# Side-chain variants of a minibinder against a bacterial nucleotidyl transferase domain

The starting design is a 77-residue minibinder that lays three β-strands against a bacterial polymerase nucleotidyl transferase domain-containing protein. All structures and binding effects described here are computed predictions, not measurements.

Target sequence: MPTPNSPAIDQTLLTNIVQRLRSAGAPLKVVLFGSQARGDTHIESDLDLLVVEESELPRHQRSPRYYKALAGIFPSKDITVWTPAEIQAWSAVPNAFVTTALREGKILYEKPA

Starting binder sequence: SNYPNTEDLYKWVEILKSEDPEAVARRLRDRAVAEVKRRLGIKPGDPIREEAHLKVEPGSSPDTYIVSAFVIIRKLN

Structure prediction before any mutation:
């Protein structure tokens, strides 16, 4: 079980998460955002993850395979999956969820162009 | 790719914003948990690992939410 604010354990956890996500789907980008990305000292914060991928599914139906891939990993995860087109459509809205996540988040993985 | 003795279930509904999305999410979770436990043959007291992921998202119209619950249960033995 990782300790709060332990960089070595956190990096090992994040690497494992990215590997599992890449095995479960075809992410173009994985972004850690929210309190964990900001280095917030609050204990028991969720891992807020934005996955960018192409998908023909409605947005709310894209995350279950990723939750399944990360089953059993602590801390709790909040996984949101957006397409590049959806991100582009919201790019001019500075307070939108996805715009904030991309601006303030830490990129854990980005597929080469 | 699935773990043995593990089942999952995804439930969702679209509701009006005038409804209580948190209460709806909990009901979806409870129904999903009950169904997965039936599939796995879980009896009261059986050791399990349970995860539930509840979300409230904008719906297909400006007046609606999508409320969802994804449940993963593993029977431990």
């Amino acid at each position: 079980m990782p300790t709060p604010n332990s960089p070595a354990i956190d990096q090992t956890l994040l690497t494992n998460i990215v590997q599992r996500l890449r095995s479960a789907g075809a992410p173009l980008k994985v972004v850690l955002f929210g309190s964990q990305a900001r280095g917030d000292t609050h204990i028991e914060s969720d891992l807020d993850l934005l996955v960018v991928e192409e998908s023909e599914l409605p947005r709310h139906q894209r995350s279950p395979r990723y939750y399944k891939a990360l089953a059993g990993i602590f801390p709790s995860k909040d996984i949101t999956v957006w397409t590049p087109a959806e991100i582009q459509a919201w790019s001019a809205v500075p307070n939108a969820f996805v715009t904030t996540a991309l601006r303030e988040g830490k990129i854990l993985y980005e597929k080469p162009a | 790719s699935n773990y043995p003795n593990t089942e999952d279930l995804y439930k969702w509904v679209e509701i009006l914003k005038s409804e209580d999305p948190e209460a709806v999410a909990r009901r979806l979770r409870d129904r999903a948990v009950a169904e997965v436990k039936r599939r796995l043959g879980i009896k009261p007291g059986d050791p399990i690992r349970e995860e539930a992921h509840l979300k409230v998202e904008p719906g297909s119209s400006p007046d609606t939410y999508i409320v969802s619950a994804f449940v993963i249960i593993r029977k431990l033995n």

On binder strand 1, D8 forms a salt bridge with target K68, Y10 lies against target P64, and W12 meets target H60. On strand 2, E51, H53 and E57 face target K77, Y67 and H60 respectively, while K55 pairs with target D78 and hydrogen-bonds to target T80 and the I79 backbone. Strand 3 sets I66, F70 and I72 along the largely helical stretch from target H60 to A71.

Each step mutates the parent sequence, meaning the best design so far, and is judged against it.

## The target helix and its neighboring strand

Step 1 is Y10L. The binder's tyrosine rests against target P64 and hydrogen-bonds to the backbone of H60. The mutation is strongly favored by the calculation and enters the parent sequence. L10 contacts target Q61, binder H53 gains a hydrogen bond to the target K77 backbone, and binder I72 trades target A71 for Y67 and K68. The smaller side chain may let the sheet settle more closely, outweighing the lost hydrogen bond.

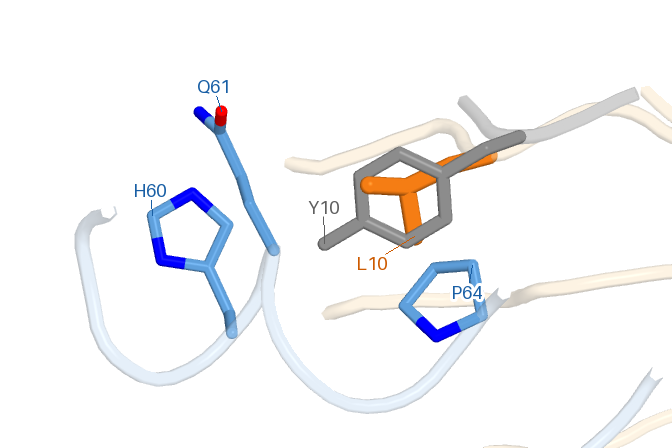
Y10L is shown with the old side chain in gray, the new one in orange, and target H60, Q61 and P64 in blue. The close-ups each come from a single predicted structure, whose polar contacts are dashed; the text goes by what most predictions agree on, which may be fewer bonds.

Step 2 makes H53Y/E57F on strand 2. Binder H53 touches target Y67 and bonds to the K77 backbone, while binder E57 only grazes target R59 and H60. The calculation favors the pair, and both are carried forward. Y53 lies against target Y67 and K77 and hydrogen-bonds to the lysine, F57 covers target R59 and H60, and binder I72 regains target A71. Both rings plausibly bury more surface, though this step cannot divide the credit.

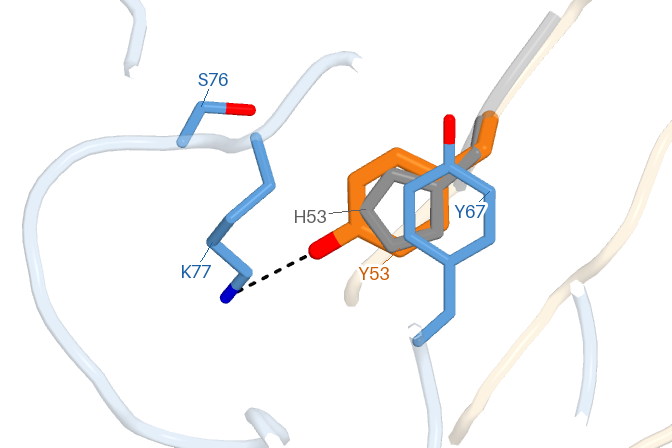
H53Y is shown beside target Y67, S76 and K77.

## Around target K68 and the adjoining loop

Step 3, I72L, changes a strand 3 residue that touches target Y67, K68 and A71. It is disfavored by the calculation. Leucine keeps only the K68 contact. Since the two side chains are isomers, the position of the branch probably decides the fit.

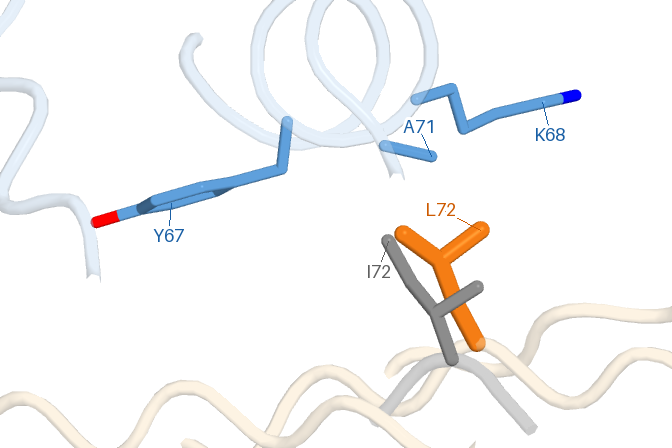
I72L is shown with target Y67, K68 and A71.

In step 4, E51I replaces a strand 2 glutamate that contacts target A71, hydrogen-bonds to the G72 backbone and forms a salt bridge with K77. The calculation strongly disfavors it. The variant cannot be placed reliably on the target, so its contacts are unknown. Isoleucine can make neither polar interaction, which suggests that they anchor this end of the strand.

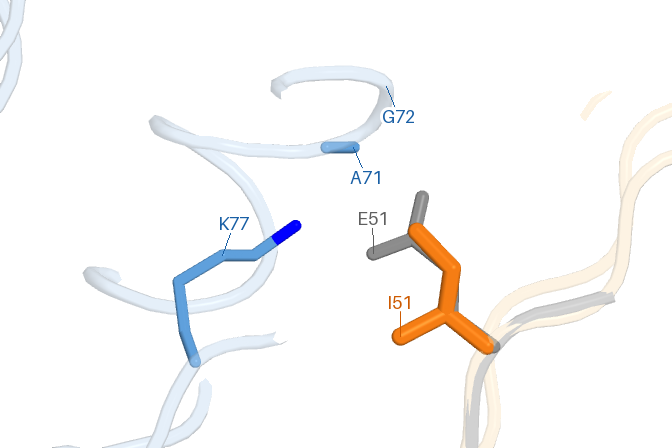
E51I is overlaid on the parent's pose, with target A71, G72 and K77.

Step 5 tries D8W on strand 1, where the aspartate lies against target K68 and pairs with its charge. This variant is disfavored. Tryptophan still touches K68, but contact with a large ring apparently does not repay the lost salt bridge.

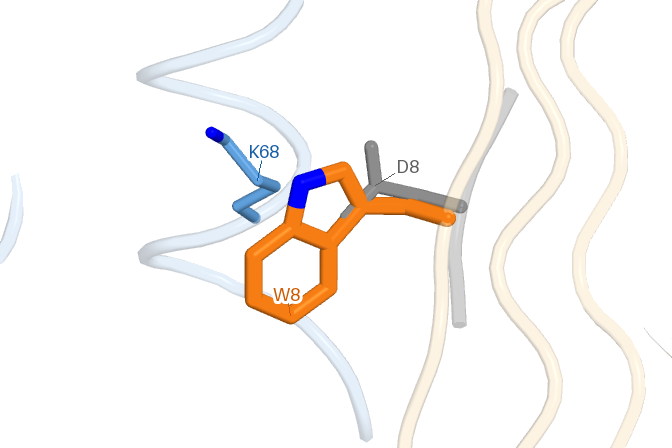
D8W is shown next to target K68.

## The surfaces at target Y67 and H60

Step 6 combines L10W/Y53I. In the parent, L10 now sits against target P64, and Y53 engages target Y67 and K77. The combination is strongly disfavored by the calculation. W10 reaches target H60 and P64, while I53 keeps target Y67 but loses K77. Binder K55 picks up target Y67, and binder I72 leaves target K68. Crowding at position 10, the lost K77 interactions, or both could be responsible.

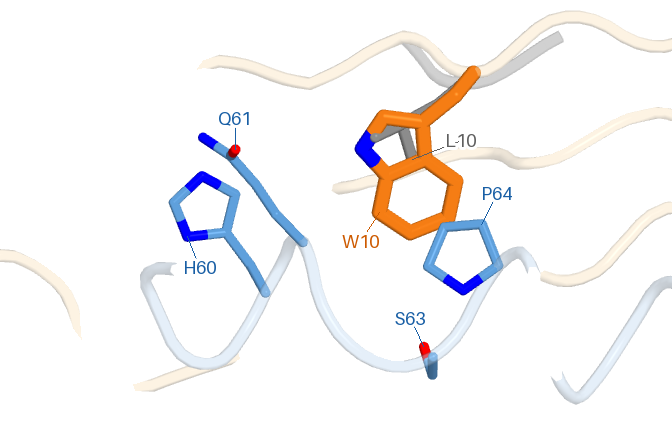
L10W is shown among target H60, Q61, S63 and P64.

Step 7 is F57V, at the binder ring that covers target R59 and H60. The calculation disfavors the change. Valine makes only glancing contact with H60 and seems too short to span the two residues, although it is hydrophobic.

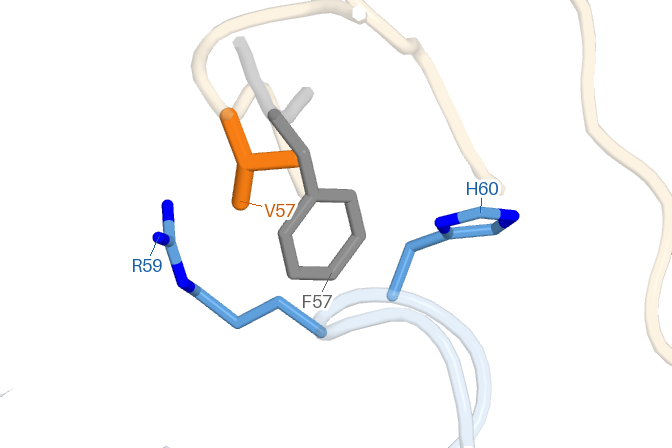
F57V is shown with target R59 and H60.

Step 8, Y53V, replaces the tyrosine that lies along target Y67 and hydrogen-bonds to K77. It is strongly disfavored. V53 finds no lasting partner, and the binder shifts: E51 loses its salt bridge to target K77, and F70 and I72 both lose target K68. The tyrosine therefore appears to help hold its neighbors in register.

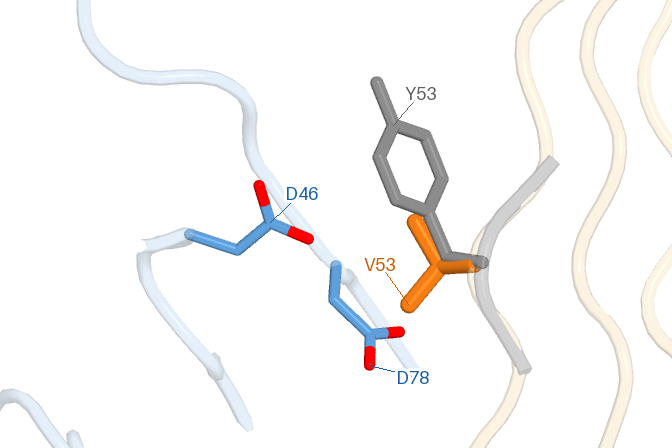
Y53V is shown with the parent binder overlaid on the variant's pose, alongside target D46 and D78.

Step 9 makes W12Y/F57E. Both original rings contact target H60, and F57 also meets target R59. The calculation disfavors this pair. Y12 stays on H60 and adds a hydrogen bond to target Q61, E57 only brushes R59 and H60, and binder I72 loses target A71. Thinner contact at position 57 is a plausible cost, but the mutations are not separated here.

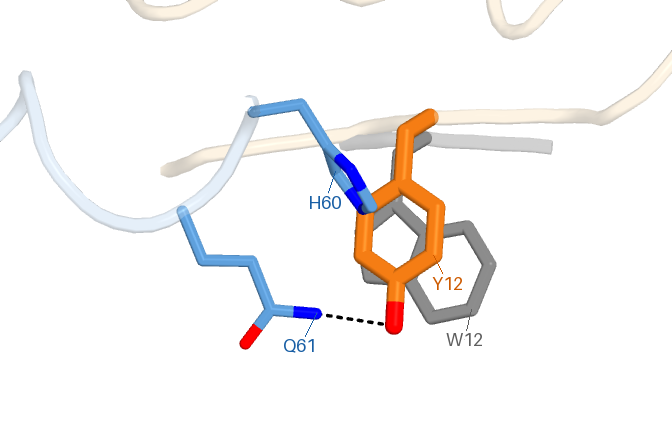
W12Y is shown beside target H60 and Q61.

In step 10, I66Q alters the strand 3 residue that rests against target H60. The result is strongly disfavored by the calculation. Glutamine replaces the nonpolar contact with a hydrogen bond to H60. That bond probably fails to compensate for the lost packing and for stripping water from an amide.

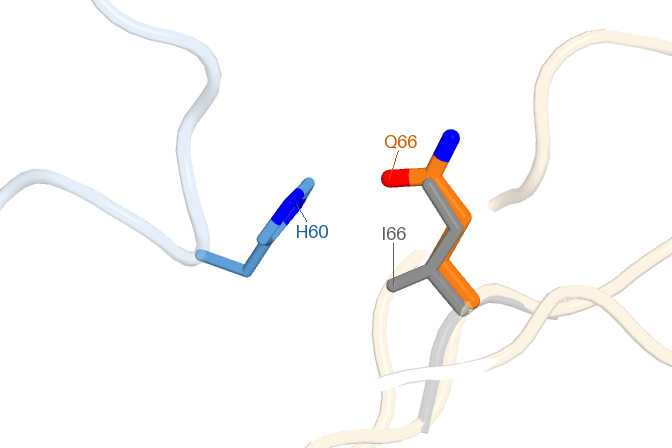
I66Q is shown with target H60.

## The two ends of the site, target A71 and H60

Step 11 is T6E, at a strand 1 threonine with no persistent target contact. The mutation is favored by the calculation and joins the parent sequence. E6 just reaches target A71, and binder R49 gains a contact with target G72. These small changes do not clearly explain the result, though an added negative charge may suit a site that carries target K68 and K77.

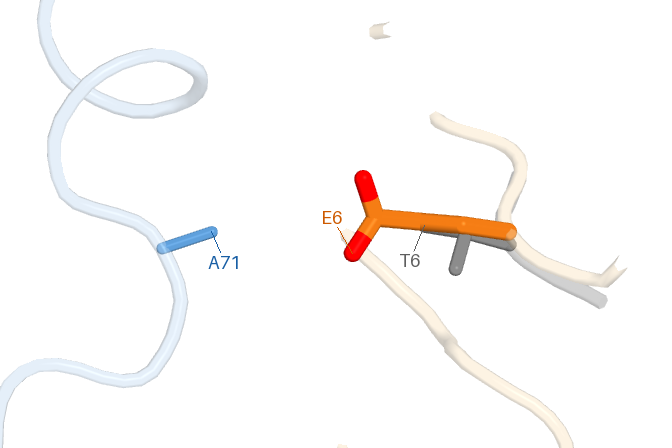
T6E is shown near target A71.

Step 12 pairs W12Q/F57H, replacing the tryptophan on target H60 and the phenylalanine on target R59 and H60. The calculation strongly disfavors the variant. Q12 hydrogen-bonds to H60, and H57 touches H60 but not R59. Binder K55 gains target Y67, while binder L10 loses target Q61. As in step 10, polar groups seem a poor substitute for broad packing around H60, although neither mutation can be blamed alone.

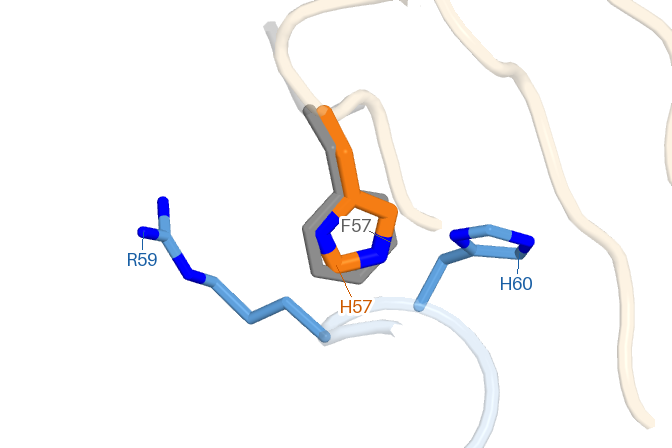
F57H is shown beside target R59 and H60.

Step 13 makes L10K/R49D. Binder L10 contacts target Q61 and P64, and binder R49 contacts target G72. This pair is strongly disfavored, and the prediction yields no dependable binding arrangement. Lysine brings a positive charge toward an already basic helix, while aspartate shortens position 49 and reverses its charge. Either could be the cause.

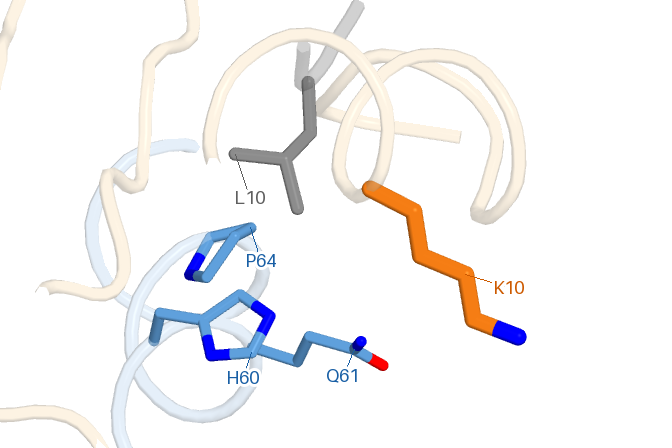
L10K is overlaid on the parent's pose, with target H60, Q61 and P64.

Step 14, I66Y, returns to the isoleucine against target H60. The calculation strongly disfavors it, leaving the binder's placement uncertain. Tyrosine may be too bulky here. Together with the glutamine result, this suggests a space suited to a compact nonpolar side chain.

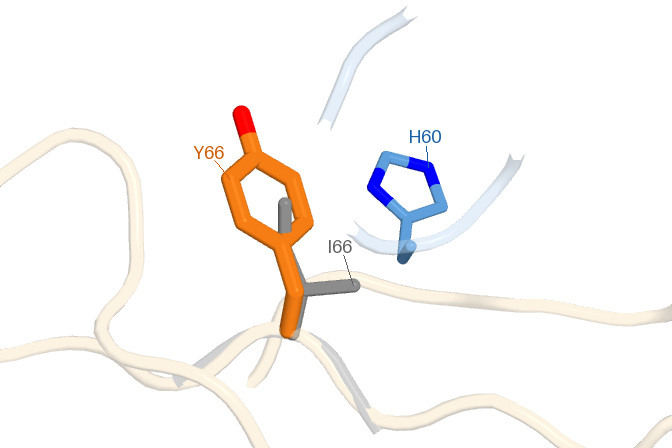
I66Y is overlaid on the parent's pose next to target H60.

## The central helix face and its flanks

Step 15 is F70L, at the strand 3 ring that spans target P64, Y67 and K68. It is strongly disfavored by the calculation. No trustworthy complex emerges, so contacts cannot be read. Leucine presumably lacks the broad, flat face needed to cover the proline, the tyrosine and the lysine's carbon chain together.

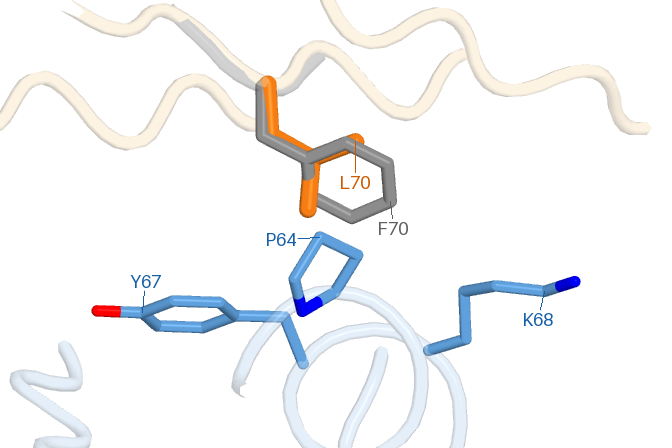
F70L is overlaid on the parent's pose, with target P64, Y67 and K68.

Step 16 tries F70T against the same target patch of P64, Y67 and K68. The calculation strongly disfavors this too, and again the docking is unresolved. Threonine is smaller and partly polar, so it would probably leave much of the patch uncovered.

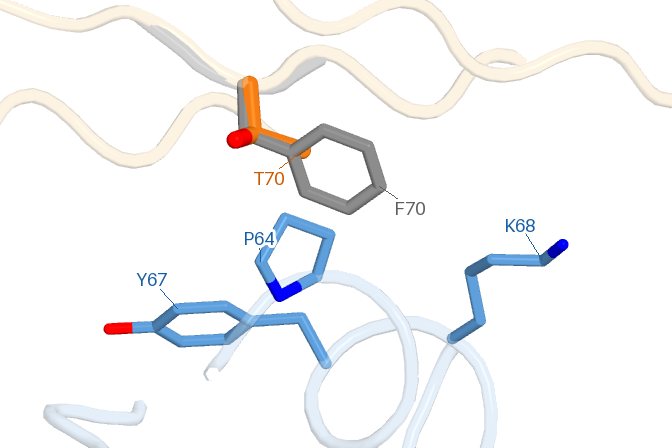
F70T is overlaid on the parent's pose beside target P64, Y67 and K68.

Step 17, F57E, restores the starting glutamate where phenylalanine covers target R59 and H60. The reversion is disfavored. E57 contacts H60 but loses R59, forming no salt bridge despite the opposite charge. This single mutation shows that F57 contributes to predicted binding in its own right, likely by offering a flat surface to both target residues.

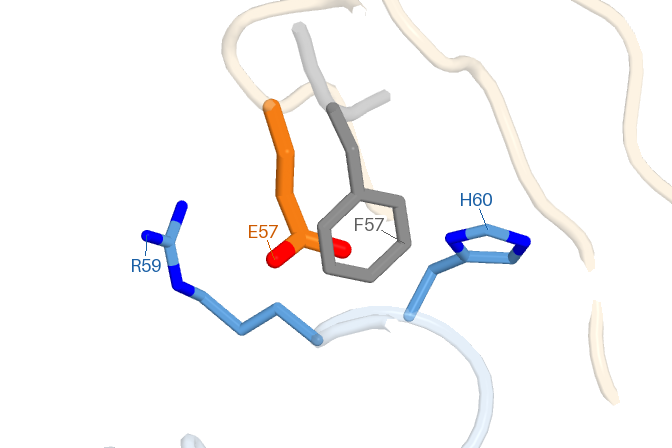
F57E is shown with target R59 and H60.

In step 18, F70I puts a β-branched side chain in place of the ring on target P64, Y67 and K68. The variant is strongly disfavored by the calculation. I70 keeps P64 and Y67 but loses K68, and the binder moves. Binder K55 loses its hydrogen bond to target T80, and binder F57 leaves target R59. All three replacements at position 70 point to the ring helping to seat the whole sheet.

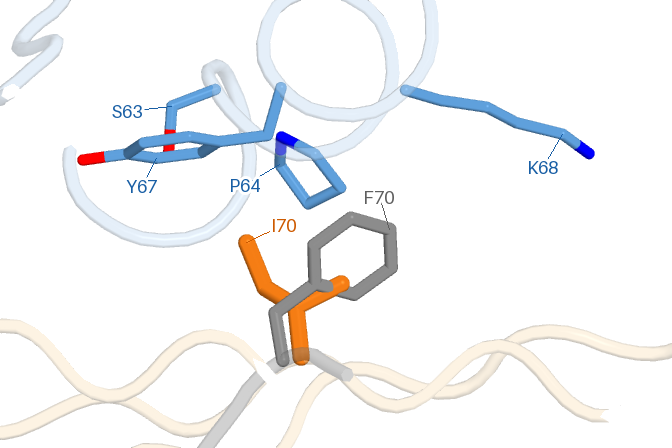
F70I is shown among target S63, P64, Y67 and K68.

Step 19, Y53H, restores the starting histidine where tyrosine contacts target Y67 and K77 and hydrogen-bonds to the latter. The calculation strongly disfavors it. H53 retains only Y67, and the binder changes position, breaking the R49 contact with target G72 and the K55 bond to target T80. Histidine, valine and isoleucine all miss K77 when they replace Y53, so tyrosine's reach and hydroxyl probably matter.

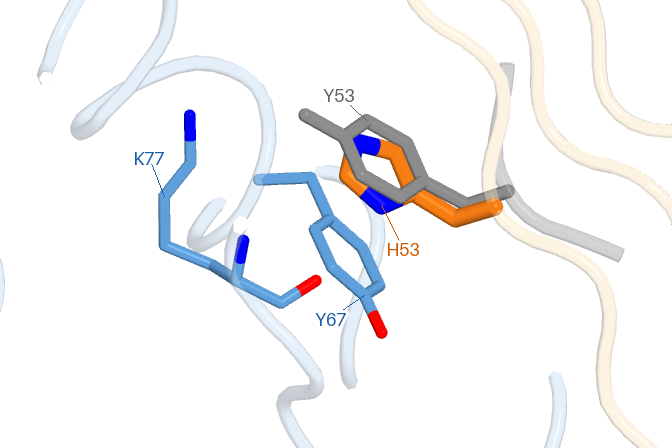
Y53H is shown beside target Y67 and K77.

## The interface as a whole

The best design in the series carries T6E/Y10L/H53Y/E57F. It is strongly favored by the calculation over the start, and its interface is predicted with confidence.

Final binder sequence: SNYPNEEDLLKWVEILKSEDPEAVARRLRDRAVAEVKRRLGIKPGDPIREEAYLKVFPGSSPDTYIVSAFVIIRKLN

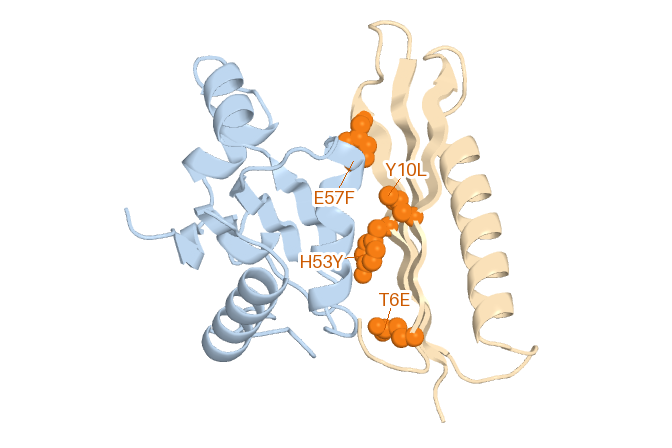
The final complex is shown with the target in pale blue, the binder in pale orange, and the T6E/Y10L/H53Y/E57F side chains as orange spheres.

The predictions favor a binder with an aromatic center: phenylalanine at position 70 across target P64, Y67 and K68, and tyrosine at 53 bridging target Y67 and K77. Around target H60 they favor broad packing, from phenylalanine at 57 and isoleucine at 66. Tryptophan at 12 fits this pattern, although it is never changed alone. Leucine is preferred to tyrosine at 10, and isoleucine to leucine at 72.

Around that center, the favored designs match the target's charges, with binder D8 on target K68, E51 on target K77, and the untested K55 on target D78. Glutamate at 6 also helps, for less clear reasons. The predictions argue against trading the salt bridges at 8 and 51 for hydrophobic groups, shrinking the rings at 53, 57 or 70, or placing a polar or bulky residue at 66. Near target H60, they favor keeping nonpolar contact over exchanging it for a hydrogen bond.